# Side-chain changes in a minibinder against HNS binding protein

An arginine stood out at the binding site, a long, positively charged side chain at the edge of a helical surface rich in leucines. That surface belonged to the target, HNS binding protein from unclassified Studiervirinae, and the sequence used may be a single domain of it. The binder was an 86-residue minibinder. Every structure and binding outcome here came from computation, and none was measured.

Target sequence: MAMTKRGRVSFDFKFVMTSEEEADFQRDLLLLSRKVLEGGASGLEKAFVEAALEGGLEAALELNLKQGIQKLIKTECTVEGLVPANVQVTV

Starting binder sequence: NSKKPQKFSQETLDELIEIILDLLELTEDYFRKGKVEIEIAHKLVRLTIALLKDYADQAGKDDLIKALDKRLAEFEKEYEEKVAAQ

In the starting model, the binder's first helix lay along target Arg27, Leu30, Arg34 and Leu37, while its second helix met target Leu37, Leu53, Glu54, Leu57 and Gln26. A loop near the binder's N-terminus reached target Ser19, Glu22 and Ala23. Each step made one change to the parent sequence, meaning the best binder up to that point.

Step 1. When Ile19Leu was applied to the binder, predicted binding went up. Isoleucine at this first-helix position had packed against target Arg27 and Leu30, whereas leucine only grazed them, so the contacts did not explain the gain. Leucine lacks isoleucine's branch next to the backbone and generally sits more comfortably in a helix, which may have helped. The change was carried into the parent sequence.

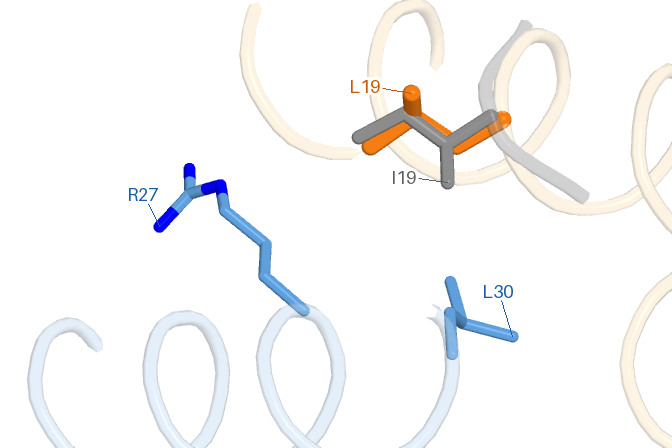
Ile19Leu, with the old binder side chain in gray, the new one in orange, and target Arg27 and Leu30 in blue. The close-ups each come from a single predicted structure, whose polar contacts are dashed; a bond that most other predictions lack is treated as absent in the text.

Step 2. The thing to know about Glu15Asp was that it left the modelled interaction with the target about the same. Glutamate on the binder's first helix formed a salt bridge with target Arg27, and so did aspartate, which is one methylene shorter. The flexible arginine could probably meet a negative charge at either reach. The parent sequence kept Glu15.

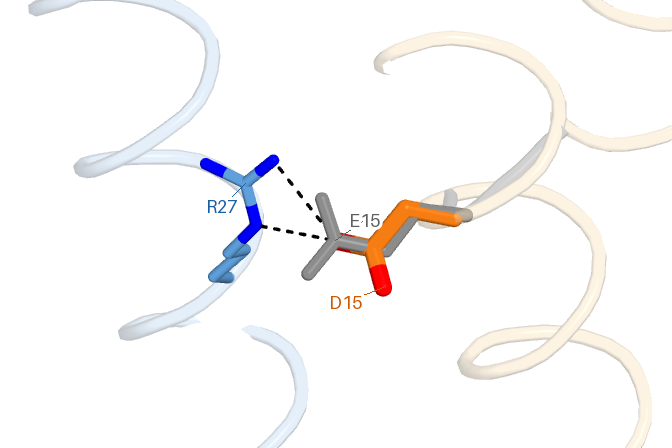
Glu15Asp on the binder, shown with target Arg27.

Step 3. A quick pass on Ala67Val suggested that it was neutral for predicted binding. The position lay on the binder's third helix, where neither alanine nor valine made a lasting contact with the target. The added bulk was apparently tolerated but had nothing to offer the interface, and the change was not kept.

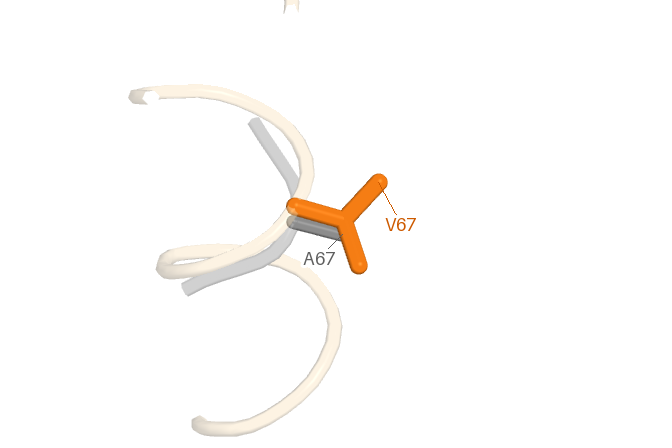
Ala67Val on the binder, with no target residue near enough to be drawn.

Step 4. The takeaway for Leu16Ser was that computed binding deteriorated. Leucine on the first helix had brushed target Ala23, Gln26 and Arg27, and serine held no steady contact. Elsewhere, binder Leu44 gained target Ser33 and binder Leu51 gained target Leu30, while binder Thr27 lost target Leu37. A small polar side chain may have removed hydrophobic support that helped seat the helix, even though the leucine's direct contacts were light. Leu16 stayed.

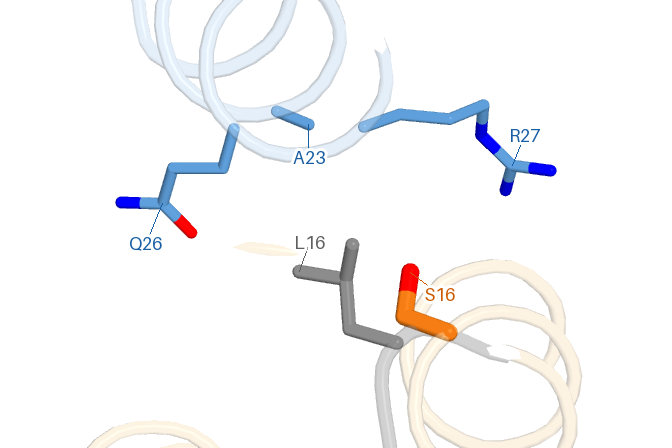
Leu16Ser on the binder, beside target Ala23, Gln26 and Arg27.

Step 5. With Thr12Trp applied to the binder, expected binding went down. Threonine on the first helix had only skimmed target Ala23 and Arg27, and tryptophan settled against Ala23. Binder Phe8, Leu19 and Leu44 picked up target Glu20, Leu31 and Ser33, respectively. However, target Glu22 lost both its salt bridge to binder Lys7 and its packing with binder Phe8, and binder Thr27 left target Leu37. The large indole seemed to shift the pose at a cost that the new contacts did not repay. The change was dropped.

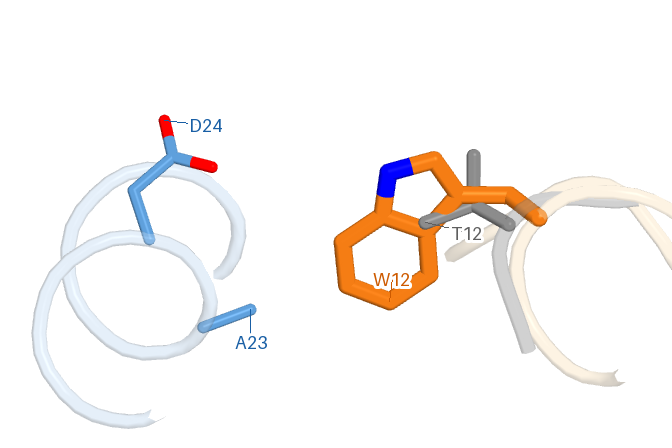
Thr12Trp, with the old binder laid onto the new pose and target Ala23 and Asp24 drawn.

Step 6. The point to note about Leu23Ala was that it greatly weakened the predicted interaction. Leucine, in the middle of the binder's first helix, had rested on target Leu30, Ser33 and Arg34. With alanine the binder could not be placed reliably, so no new contacts could be read. Alanine suits helices well, which made the loss of central hydrophobic packing the likelier cause. The parent sequence kept Leu23.

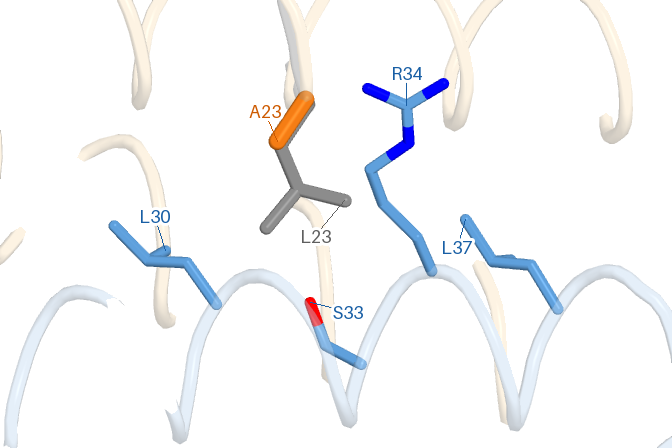
Leu23Ala on the binder, shown with target Leu30, Ser33, Arg34 and Leu37.

Step 7. On a quick pass, Leu23Tyr seemed to hurt modelled binding. Tyrosine retained the leucine's contacts with target Ser33 and Arg34 but gave up target Leu30, and binder Lys43 no longer packed against target Leu53. A long, flat ring with a polar tip probably fitted this spot less well than a compact aliphatic group. The change was set aside.

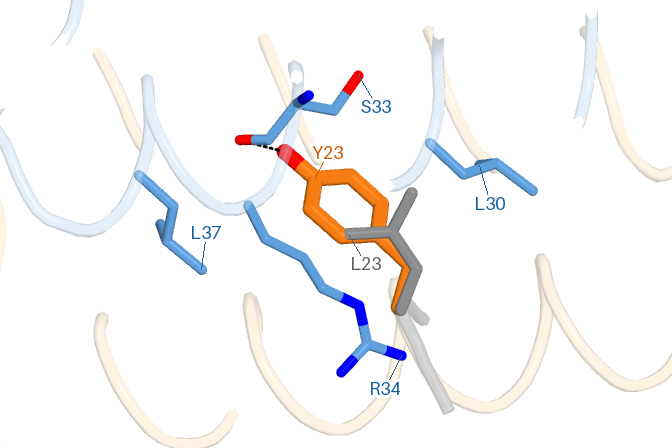
Leu23Tyr on the binder, with target Leu30, Ser33, Arg34 and Leu37 drawn around it.

Step 8. For Thr27Ile, the takeaway was that predicted binding declined. Both threonine and isoleucine on the binder's first helix lay against target Leu37, so the more hydrophobic residue found no new partner. Meanwhile binder Leu23, one turn away, lost its contact with target Arg34. The larger side chain may have disturbed that neighbor's packing. Thr27 remained in the parent sequence.

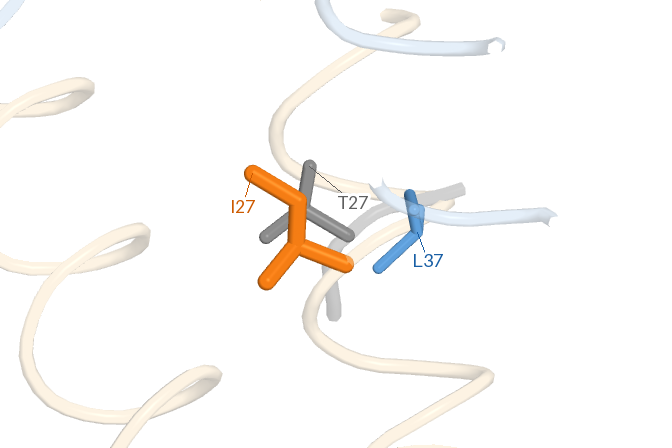
Thr27Ile on the binder, next to target Leu37.

Step 9. When Leu23Met was applied, computed binding fell. Methionine kept target Ser33 and Arg34 and reached target Leu37, but it let go of target Leu30, as tyrosine had. Its flexible, unbranched chain seemed a poorer match for the surface than leucine's forked tip, despite a similar size and nonpolar character. The parent sequence was unchanged.

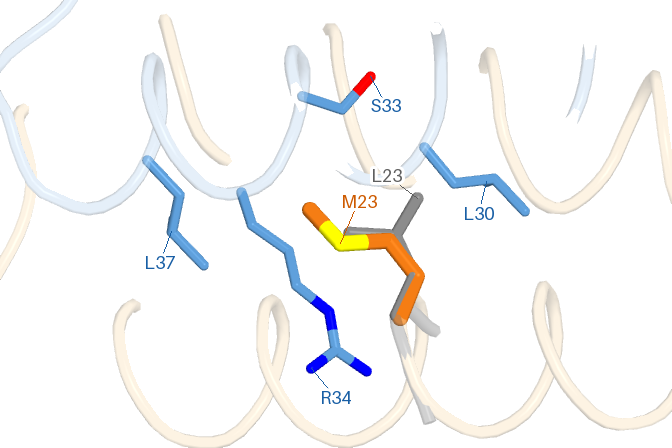
Leu23Met on the binder, alongside target Leu30, Ser33, Arg34 and Leu37.

Step 10. The thing to know about Leu19Tyr was that it sharply weakened the modelled interaction. Leucine had made only glancing contact with target Arg27 and Leu30. Tyrosine pressed against target Leu30 and Leu31, and binder Leu47 gained target Ala52, so the contacts alone did not account for the loss. Since leucine had also outranked the more closely packed isoleucine, one possibility was that this position had little room to spare between the helices. Leu19 was retained.

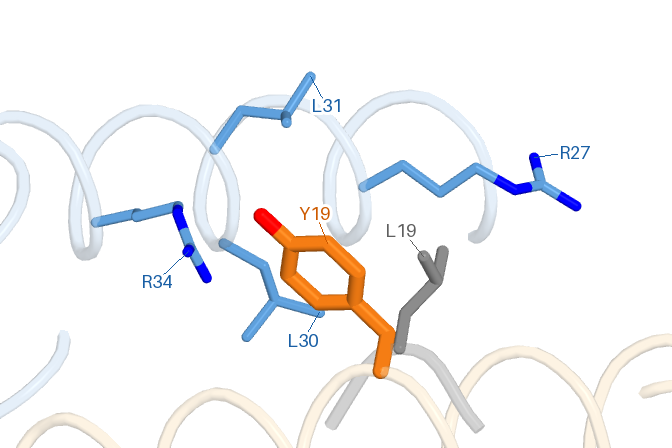
Leu19Tyr on the binder, shown with target Arg27, Leu30, Leu31 and Arg34.

Step 11. A quick look at His42Arg showed little effect on predicted binding. Although the position belonged to the second helix, which formed part of the interface, neither histidine nor arginine engaged the target consistently. The added positive charge presumably had no partner there. The parent sequence kept His42.

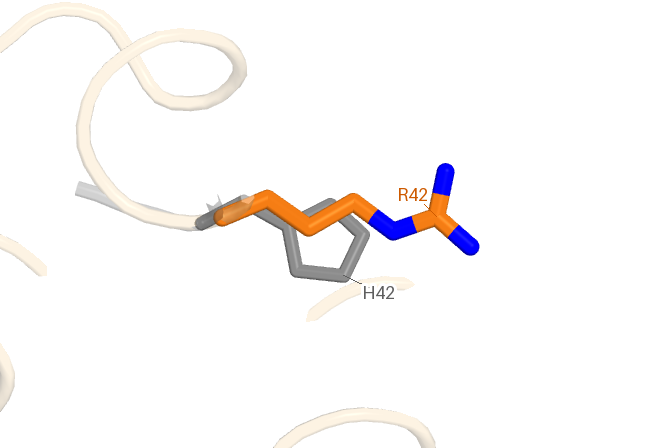
His42Arg on the binder, where no target residue lies close enough to be shown.

Step 12. The takeaway for Glu15Phe was that expected binding worsened. Phenylalanine lay against target Arg27 but could not form the glutamate's salt bridge. Binder Leu19 gained firmer contact with target Leu30, while binder Thr27 lost target Leu37. Together with the neutral result for aspartate, this suggested that the position was valued for its negative charge, and that an aromatic ring was an inadequate substitute. The change was not carried forward.

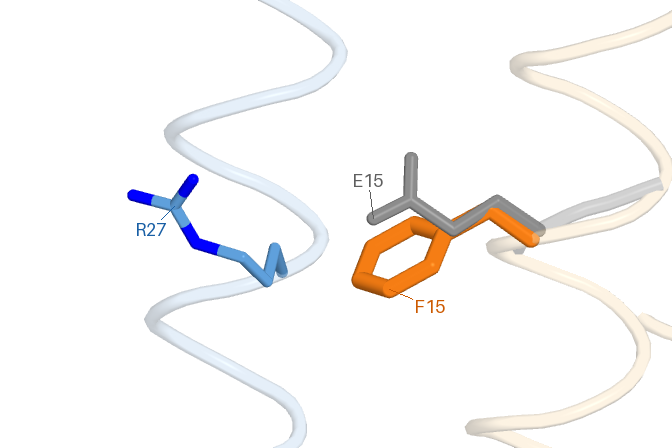
Glu15Phe on the binder, beside target Arg27.

Step 13. Once Leu23Val was applied to the binder, predicted binding went down. Valine held on to target Leu30 but no longer reached target Ser33 or Arg34, and closer packing of binder Leu19 on target Leu30 did not compensate. Tyrosine and methionine had lost the opposite side of the same patch. Of the residues tried here, only leucine spanned all of it, which probably explained its advantage. Leu23 stayed.

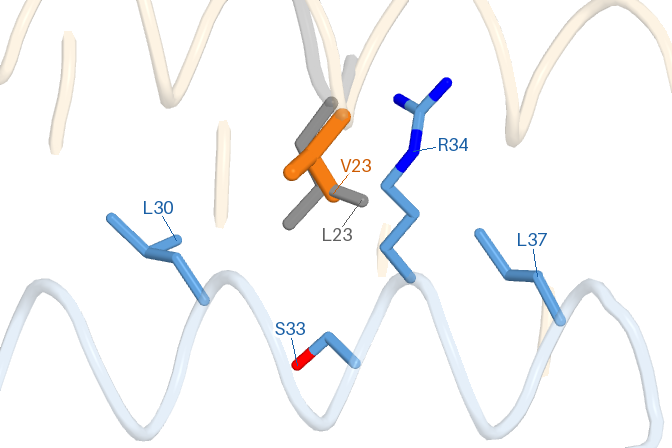
Leu23Val on the binder, with target Leu30, Ser33, Arg34 and Leu37 in view.

Step 14. The point to note about Tyr30Gln was that it left the computed interaction roughly where it was. Tyrosine, late in the binder's first helix, had covered target Leu37 and Glu38, whereas glutamine merely brushed Leu37. Binder Leu26 picked up target Glu38, and binder Thr27 lost target Leu37. The ring appeared dispensable, perhaps because a neighbor took over part of its role. With no gain, the parent sequence kept Tyr30.

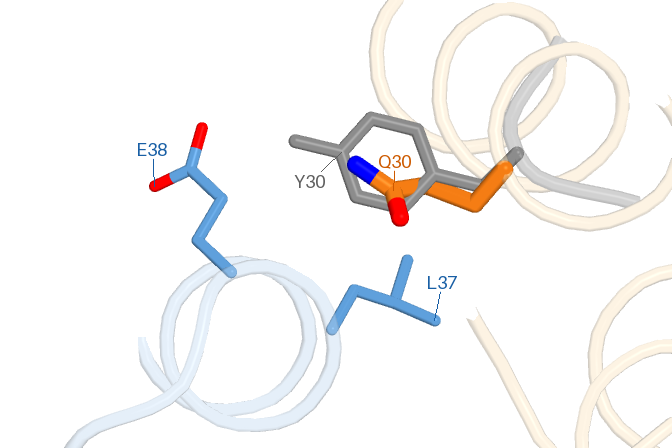
Tyr30Gln on the binder, shown with target Leu37 and Glu38.

Step 15. On a quick pass, Ile40Phe seemed to help predicted binding. Isoleucine on the second helix had made no sustained contact with the target. Phenylalanine reached a hydrophobic cluster formed by target Val36, Leu37, Val49 and Leu53, and binder Leu47 gained target Ala52. The ring most likely covered nonpolar surface that the shorter side chain had left unused. The change joined Ile19Leu in the parent sequence.

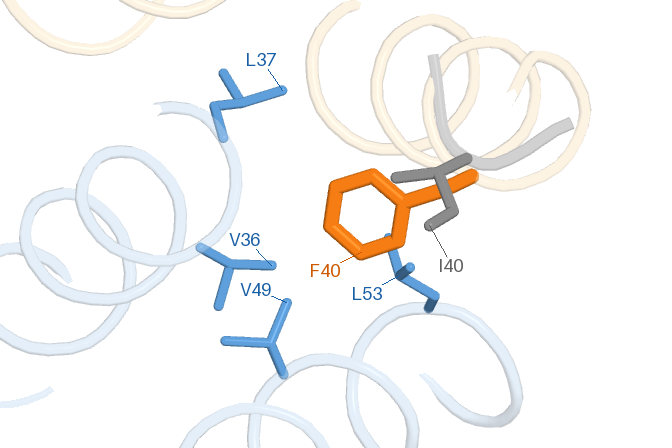
Ile40Phe on the binder, among target Val36, Leu37, Val49 and Leu53.

Step 16. For Ile20Gly, the takeaway was that modelled binding improved. Isoleucine on the first helix had packed against target Leu30, which glycine scarcely reached. Binder Leu16 gained target Arg27 and binder Leu26 gained target Glu38, while binder Phe8 lost target Ser19 and binder Thr27 lost target Leu37. Glycine usually costs both packing and helix stability, and these exchanges did not clearly explain the result. Removing the side chain may have let the helix settle differently against the target. The change was kept.

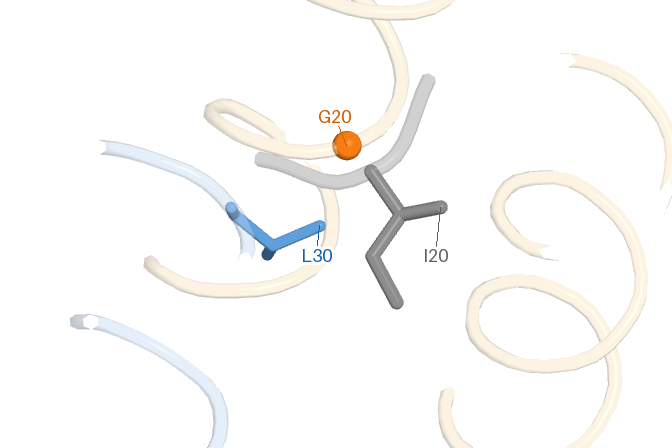
Ile20Gly on the binder, next to target Leu30.

The best design overall carried Ile19Leu, Ile40Phe and Ile20Gly. Its predicted binding was far better than that of the starting sequence, and its interface was modelled with confidence.

Final binder sequence: NSKKPQKFSQETLDELIELGLDLLELTEDYFRKGKVEIEFAHKLVRLTIALLKDYADQAGKDDLIKALDKRLAEFEKEYEEKVAAQ

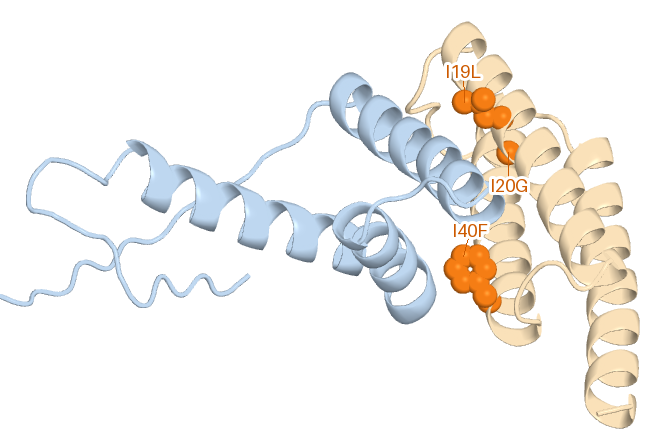
The whole final complex, with the target in pale blue, the binder in pale orange, and the side chains that differ from the start as orange spheres.

Taken together, the predictions favored a closely fitted hydrophobic face over target Leu30, Leu37 and Leu53. On the binder's first helix, they preferred leucine at position 23 to span target Leu30, Ser33 and Arg34. They also preferred leucine at position 19, which in the final model lay against target Arg27, Leu30 and Leu31, and leucine over serine at position 16. On the second helix, they favored phenylalanine at position 40, which ended up against target Val36, Leu37 and Leu53. Glycine outranked isoleucine at binder position 20, although that comparison was made only with Leu19 and Phe40 already present.

Around this core, the predictions favored an acidic side chain of either length at binder position 15, opposite target Arg27. The final model also held salt bridges from binder Lys7 to target Glu22 and from binder Lys43 to target Glu54, a hydrogen bond from binder Tyr55 to target Gln26, and packing by binder Phe8, Leu26, Val36, Leu44, Leu47 and Leu51. None of those was varied, so their individual worth remained untested. The changes tried at binder positions 30, 42 and 67 made little difference.

The choices to avoid in the binder, by these predictions, were bulky rings at positions 12, 19 and 23, a shorter or unbranched side chain at 23, isoleucine in place of threonine at 27, and loss of the negative charge at 15. Added bulk was favored only at position 40, where it reached a hydrophobic patch of the target that the earlier side chain had missed.